# Design review: a nanobody against a Hypericibacter MORN repeat variant

The target is a MORN repeat variant from Hypericibacter, possibly a single domain of the full protein. Its site consists mainly of strands bearing aliphatic and aromatic side chains, along with some charged and loop residues.

Target sequence: MCQESKTEIRRRTDEAGGFVEETEMVDGQPHGTRRIWSKTGIQIGMAEFSRGKLHGRCLVWFDDGRLYIESSYFEGRLDGEYRSFWPNGKPREAGRYKDGARIGTYQWFDETGKLITEDSDGSPGSGPRVS

Starting nanobody (VHH): QVQLVESGGGLVQAGGSLRLSCAASGSSINFNTMGWYRQAPGKERELVAAITLTGRTDYADSVKGRFTISRDNAKNTVYLQMNSLKPEDTAVYYCNFKGITFDSSDFTLTSYWGKGTPVTVSS

A model of the two together, with the target as the first chain:
Amino acid sequence: MCQESKTEIRRRTDEAGGFVEETEMVDGQPHGTRRIWSKTGIQIGMAEFSRGKLHGRCLVWFDDGRLYIESSYFEGRLDGEYRSFWPNGKPREAGRYKDGARIGTYQWFDETGKLITEDSDGSPGSGPRVS
Amino acid sequence: QVQLVESGGGLVQAGGSLRLSCAASGSSINFNTMGWYRQAPGKERELVAAITLTGRTDYADSVKGRFTISRDNAKNTVYLQMNSLKPEDTAVYYCNFKGITFDSSDFTLTSYWGKGTPVTVSS
């Protein structure tokens, strides 16, 4: 019995906010690119998938199109550089991951560009510390 | 897991003011949009005000000029200053945070809701 790969674009929307998500799908799994747009039509998210897992680049933008988060995944795990930026364009955090775990130094900066925290404990984390 | 904690609601006389606050706890997620919705008895939930990470705002026509939304990104907190309150503003007010969340198999816009805080404006 011959089976053909089924490819399609899956589209989702949120409530009245107007956000749009489109995902390339193969055989019912994300495979290819997912993109997310704000209600004003600005692309605010892009992620690459392989067979249902994050694999490749994952990017988030502010609602004005400037880069906010830049990261990479390998088979569902963070792998590579991880950077985020303040709305003014200055670095907010910078570090590296291997196989889902932080390696080396991981740095956090305030909006003026001043280093405020530097860790090397290998704790996994995403985004800023909130308290 | 993300939890949203609302405060500042209550009973107030027409013409008065209230300040609502909503903070996210237990989260390292940066929210693209923070905002407030309200629902009066017998009506659908409606947007009141929203503010993006860069500070752009959106207001319902019925509250423009009377309500002001602001956010503190370092505290993951949104505020709604409600002035010149009217009996028609009586509703349960819900905070709503939207952000892109991602891990191993997911990268999506996720919406979080508070439990709601009642506001009653008496004439």

All structures and binding outcomes here are computed, not measured. Numbering runs sequentially along each chain rather than by an antibody scheme, and residues belong to the binder unless assigned to the target.

## Trial 1: N32H+M34A+L53I+F102S

In CDR1, Asn32 grazes target Ile44 and Trp61, while Met34 has no lasting contact. CDR2's Leu53 rests on target Phe62 and Tyr68, and CDR3's Phe102 on target Tyr73.

The change seems to help predicted binding, and the variant becomes the incumbent, the design on which subsequent substitutions are made. His32 packs against target Ile44 and Tyr68 and hydrogen-bonds to the target's Trp61 backbone, while Ser102 bonds to target Tyr73. These polar links may explain the gain, though no substitution is isolated.

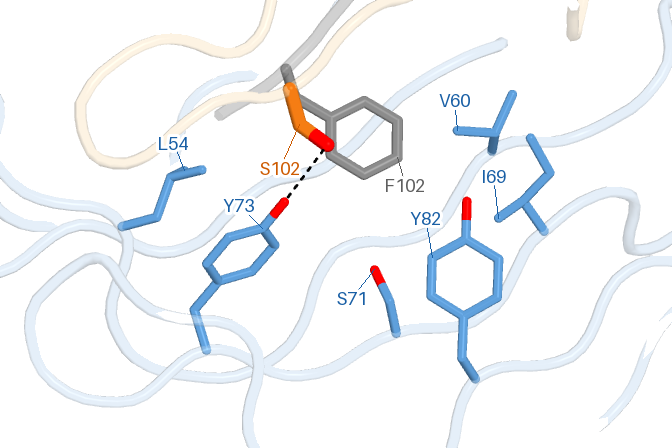
F102S is shown near target Val60, Ile69, Tyr73 and Tyr82, with the old side chain gray, the new one orange and target residues blue. Only one of the repeated predictions is pictured each time, with dashes for its possible hydrogen bonds; a bond that most other predictions lack is treated as absent in the text.

## Trial 2: S104L+F107W

In CDR3, Ser104 shares a backbone hydrogen bond with target Leu54. Phe107 bonds through its backbone to target Arg34 and covers a hydrophobic patch including target Ile36, Ala47, Cys58 and Val60.

The computed verdict is strongly detrimental. The nanobody adopts a different pose in which neither new residue holds a contact. Tryptophan may be too bulky for the patch, but Leu104 could also be responsible.

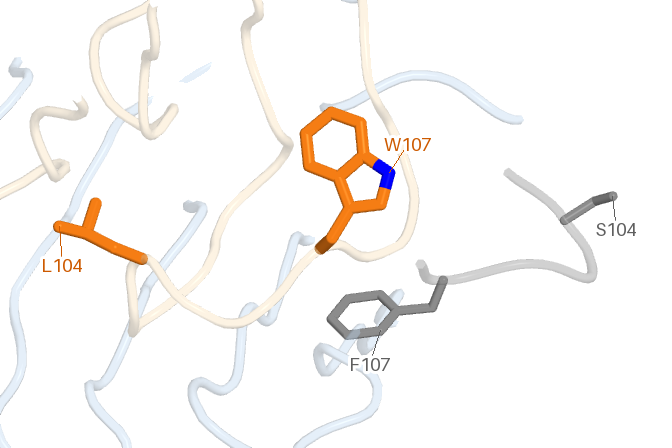
S104L+F107W is shown with the old binder superimposed on the variant's pose.

## Trial 3: I53K+S104Y

Ile53 lies against target Phe62 and Tyr68, and Ser104 meets target Leu54 and Gly76.

The predicted interface is likely worse than the incumbent's. Lys53 keeps both aromatic partners, but Tyr104 only brushes the target and lacks the backbone bond. That loss, or the cost of partly burying lysine's charge, could explain the decline.

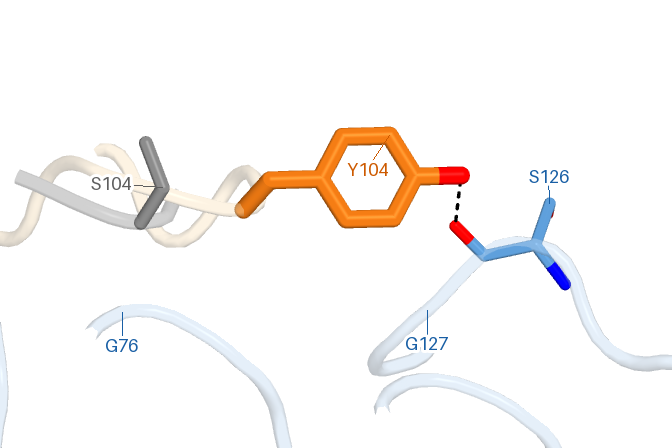
S104Y is shown with target Gly76, Ser126 and Gly127.

## Trial 4: N30G+L109Y

CDR1's Asn30 touches target Ile69 and hydrogen-bonds to target Arg92. CDR3's Leu109 rests on target Phe19.

The predicted effect on binding is an improvement, and both substitutions carry forward. The Gly30 backbone bonds to target Tyr68, and Tyr109 spans target Phe19 and Ile44. Glycine's backbone freedom and the ring's broader surface may outweigh several lost polar links, including the salt bridge from Asp58 to target Lys39.

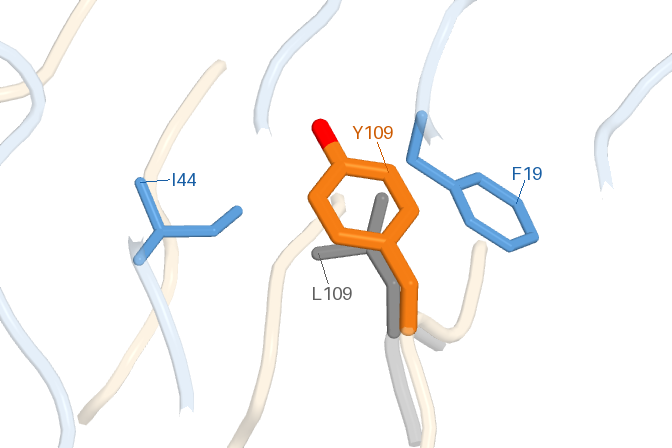
L109Y is shown with target Phe19 and Ile44.

## Trial 5: I29L+F31S+F107L+Y109F

In CDR1, Ile29 contacts target Ile69 and Phe31 skims target Tyr68. Phe107 fills the hydrophobic patch, and Tyr109 covers target Phe19 and Ile44.

The change seems to hurt modelled binding badly. The pose shifts, Leu29 disengages, and Leu107 packs against only target Ala47 and Cys58. Leucine probably covers too little of the patch, although the other substitutions may contribute.

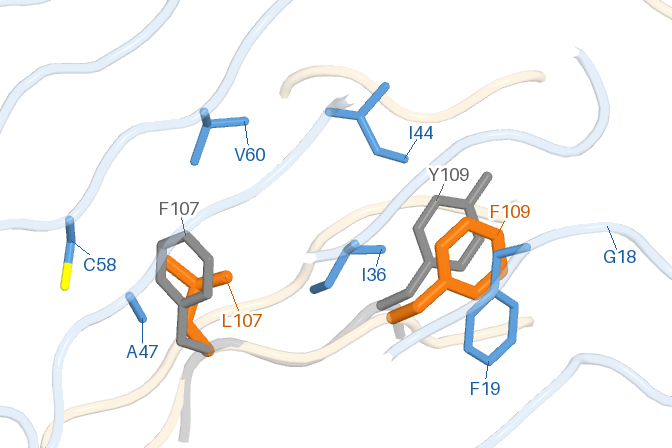
F107L+Y109F is shown with target Phe19, Ile36, Ile44, Ala47, Cys58 and Val60.

## Trial 6: H32N+I53L+S102F+Y109L

These substitutions restore starting residues. In the incumbent, His32 engages target Ile44 and Trp61; Ile53 meets target Phe62, Tyr68 and Pro87; Ser102 grazes target Tyr82; and Tyr109 spans target Phe19 and Ile44.

The predicted verdict is strongly detrimental. Phe102 gains target Val60 and Ile69, but positions 32 and 109 both lose target Ile44, and Leu53 misses target Pro87. The losses plausibly outweigh the new packing.

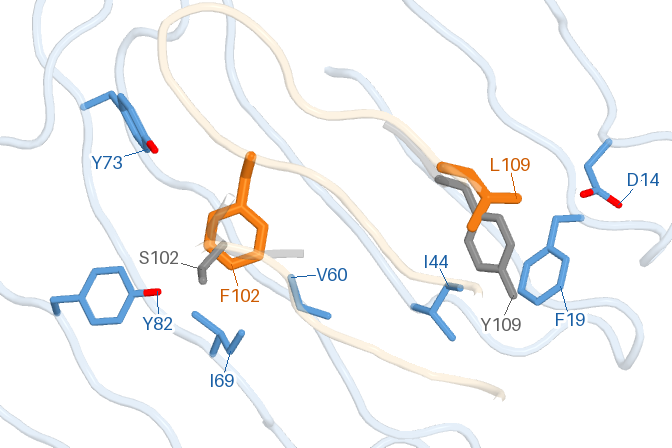
S102F+Y109L is shown with target Asp14, Phe19, Ile44, Val60 and Ile69.

## Trial 7: I29L+R56V+I100K+F107L

Ile29 touches target Ile69, and CDR2's Arg56 just reaches target Asp63. CDR3's Ile100 packs against target Ile36, Ile44 and Val60, sharing the patch with Phe107.

The modelled interface is likely far worse than the incumbent's. The nanobody sits differently, with none of the new side chains steadily engaged. Placing a charge on the hydrophobic patch while removing its aromatic partner is a likely cause.

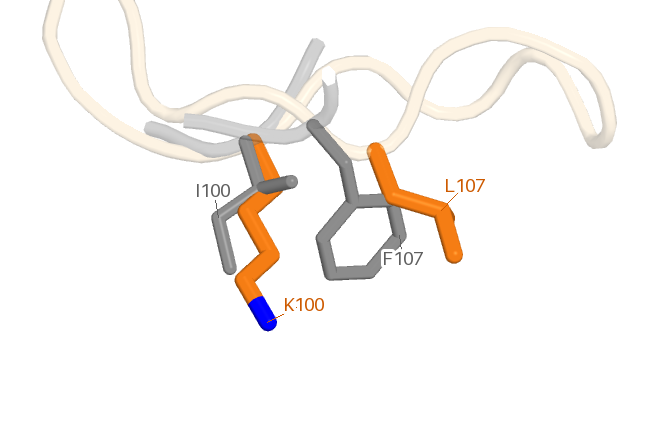
I100K+F107L is shown with the old binder superimposed on the variant's pose.

## Trial 8: H32E+D106W

His32 contacts target Ile44 and the target's Trp61 backbone. CDR3's Asp106 holds target Arg34 through a salt bridge and a backbone hydrogen bond.

The expected effect on binding is a reduction. Glu32 sits near the like charge of target Asp63, and Trp106 merely brushes target Leu54. Both the added repulsion and the lost attraction may matter.

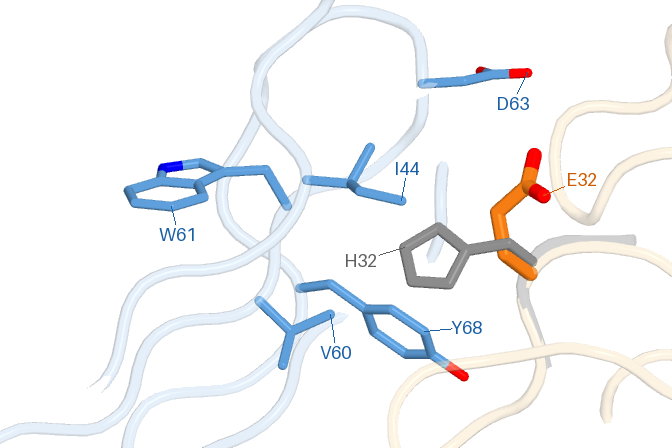
H32E is shown with target Ile44, Trp61, Asp63 and Tyr68.

## Trial 9: I29V+D103P

Ile29 rests on target Ile69, while CDR3's Asp103 has no consistent partner.

The change seems to help predicted binding, and this variant becomes the incumbent. Although smaller, Val29 reaches target Tyr68, Ile69 and Arg92, and Pro103 meets target Leu78. Valine may seat more closely and proline may stiffen the loop, but their contributions cannot be separated.

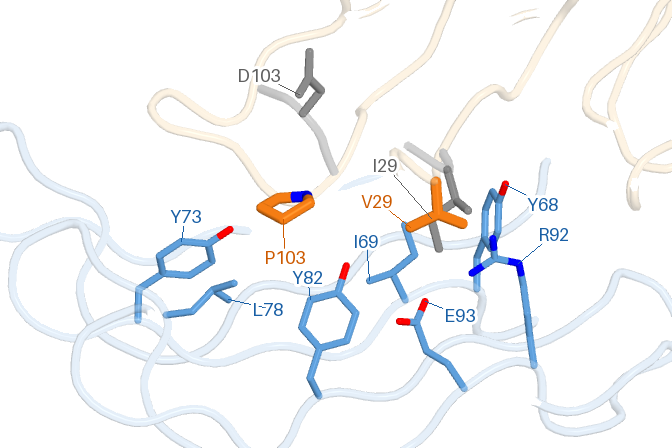
I29V+D103P is shown with target Tyr68, Ile69, Leu78 and Arg92.

## Trial 10: G30N+Y109L

Gly30 makes its backbone bond to target Tyr68, and Tyr109 lies across target Phe19 and Ile44.

The computed verdict is detrimental. Asn30 packs against target Tyr68 and Ile69 without that bond, Val29 loses its contacts, and Leu109 exchanges target Ile44 for target Ile36. A side chain at position 30 may displace its neighbour, though the missing ring could also count.

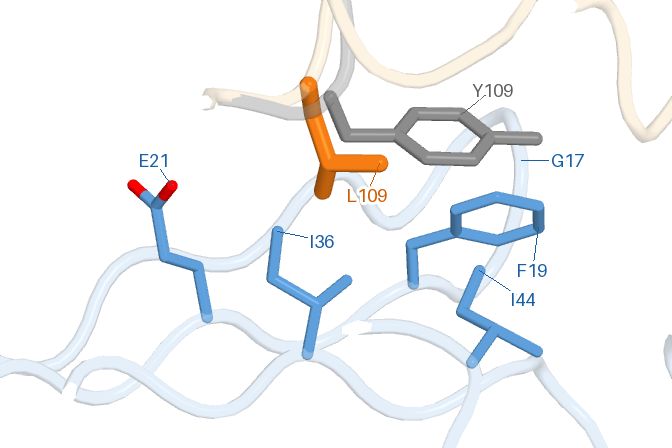
Y109L is shown with target Phe19, Ile36 and Ile44.

## Trial 11: G30A+S102F

Gly30 bonds to target Tyr68. Ser102 now touches target Ile69 and hydrogen-bonds to target Tyr82.

The predicted interface is likely much poorer than the incumbent's. Phe102 reaches target Val60 and Ile69, but the pose shifts and both Val29 and Ala30 disengage. Added bulk at either position may crowd this region, and phenylalanine cannot replace serine's hydroxyl.

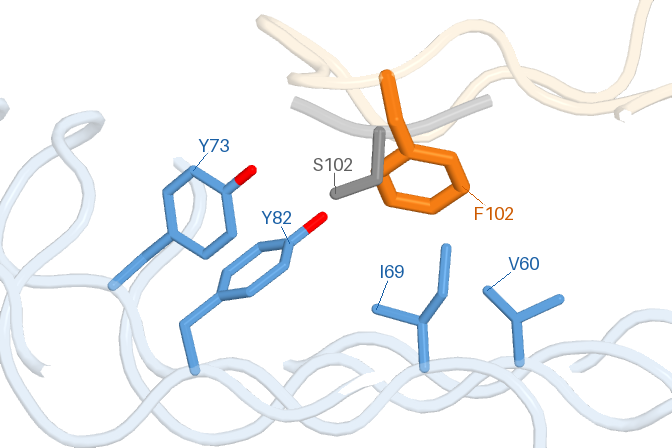
S102F is shown with target Val60, Ile69, Tyr73 and Tyr82.

## Trial 12: I100T+F107M

Ile100 and Phe107 cover the hydrophobic patch together, both touching target Ile36 and Val60.

The predicted effect on binding is a large reduction. Thr100 makes no stable contact, and Met107 retains only target Ala47, Leu54 and Cys58. A small polar residue and a flexible chain apparently leave the patch underfilled.

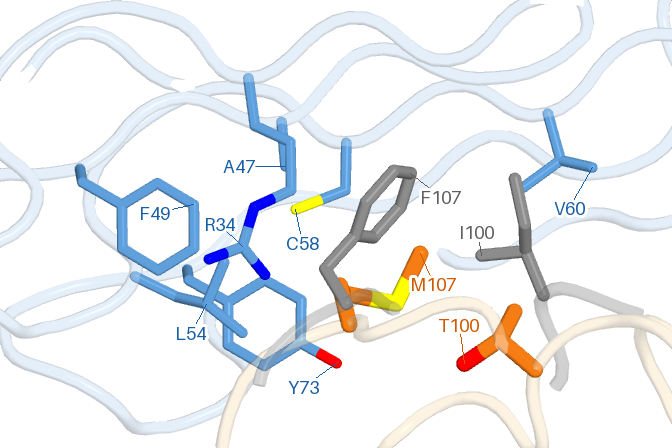
I100T+F107M is shown with target Arg34, Ala47, Leu54, Cys58 and Val60.

## Trial 13: F31Q+T52S

Phe31 skims target Tyr68, while CDR2's Thr52 both packs against and hydrogen-bonds to target Asp63.

The change seems to hurt computed binding severely. Gln31 settles on target Tyr68, but Val29 loses its packing and Ser52 scarcely reaches target Asp63. Threonine's methyl group may help orient its hydroxyl, though disturbance of CDR1 is also plausible.

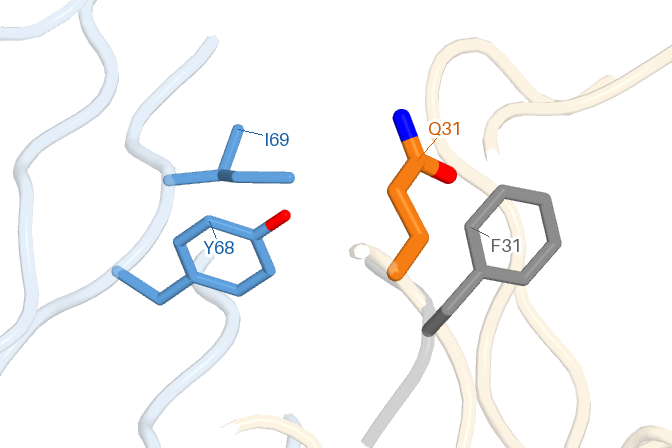
F31Q is shown with target Tyr68 and Ile69.

## Trial 14: T52N+Y109H

Thr52 holds target Asp63, and Tyr109 covers target Phe19 and Ile44.

The modelled verdict is strongly detrimental. Asn52 still bonds to target Asp63, but no longer packs there, and neighbouring Thr54 loses that partner. His109 keeps only target Phe19. A poorer CDR2 fit and a smaller, more polar ring may both contribute.

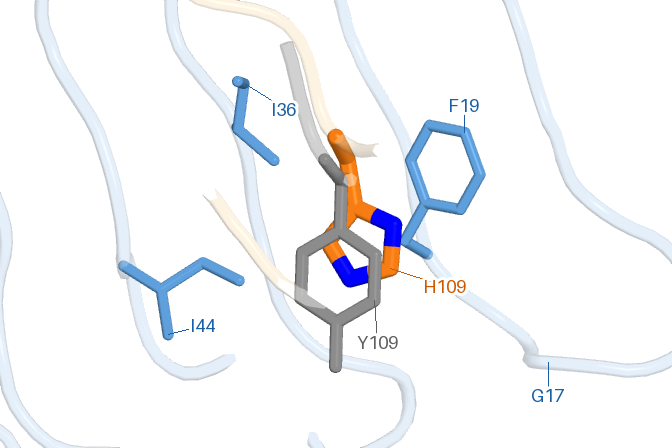
Y109H is shown with target Phe19, Ile36 and Ile44.

## Trial 15: R56Y+Y109F

Arg56 has only marginal contact with target Asp63, while Tyr109 packs against target Phe19 and Ile44.

The predicted interface is likely about equal to that of the incumbent, which stays. Tyr56 finds no steady partner, and Phe109 preserves both contacts. This suggests that the ring at position 109 matters more than its hydroxyl.

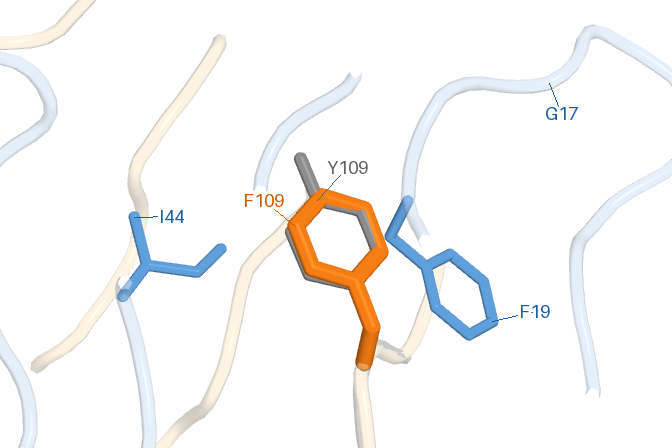
Y109F is shown with target Gly17, Phe19 and Ile44.

## Trial 16: I53V+K98G+D106R+Y109F

Ile53 contacts target Phe62, Tyr68 and Pro87, and CDR3's Lys98 has no stable partner. The Asp106 backbone bonds to target Arg34, and Tyr109 meets target Phe19 and Ile44.

The expected effect on binding is a large reduction. The pose shifts: Val53 keeps only target Tyr68, Arg106 forms a backbone bond with target Gly17, and Phe109 moves onto the hydrophobic patch. Since Y109F is tolerated in trial 15, likelier causes are repulsion between Arg106 and target Arg34, the shorter Val53, or loop flexibility from Gly98.

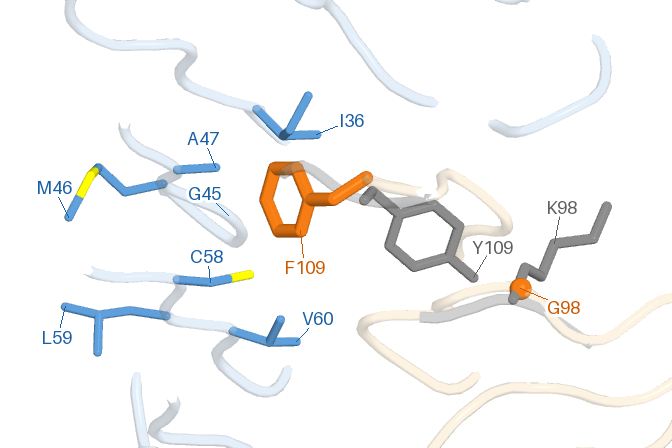
K98G+Y109F is shown with target Ile36, Ala47, Cys58 and Val60, with the old binder superimposed on the variant's pose.

## The resulting design

The best design comes from trial 9 and carries I29V+N30G+N32H+M34A+L53I+F102S+D103P+L109Y. Its predicted binding is far better than the starting design's, and its interface is modelled with confidence. The contacts suggest no role for M34A.

Final sequence: QVQLVESGGGLVQAGGSLRLSCAASGSSVGFHTAGWYRQAPGKERELVAAITITGRTDYADSVKGRFTISRDNAKNTVYLQMNSLKPEDTAVYYCNFKGITSPSSDFTYTSYWGKGTPVTVSS

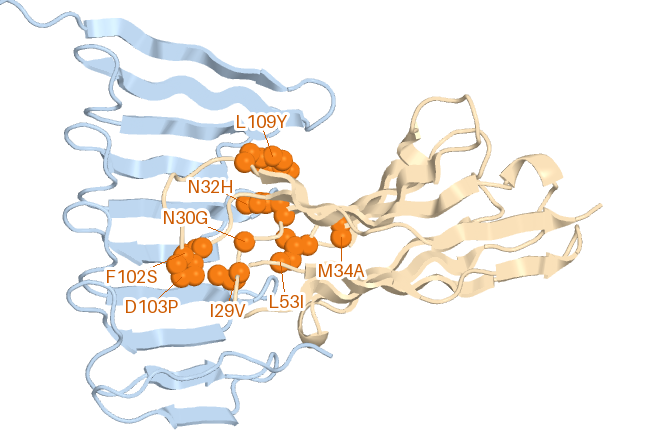
The whole complex is shown with the target pale blue, the binder pale orange and the substituted side chains as orange spheres.

## What this target wants

The predictions favor a hydrophobic CDR3 core: Ile100 and Phe107 over the patch around target Ile36 and Val60, with tyrosine or phenylalanine at 109 across target Phe19 and Ile44. Nearby, they favor compact Ser102 bonding to target Tyr82 and Pro103 against target Leu78.

In CDR1, they favor small Val29 and Gly30 beside target Tyr68, with His32 bonding to the target's Trp61 backbone. In CDR2, Thr52 and Thr54 supply hydrogen bonds to target Asp63, while hydrophobic Ile53 covers target Phe62, Tyr68 and Pro87.

They disfavor replacing Phe107 or Thr52, polar or charged residues at 100, added bulk at 30, 102 or 104, an acid at 32, and tryptophan or arginine at 106. Every trial combines substitutions, so each single-position preference remains an inference.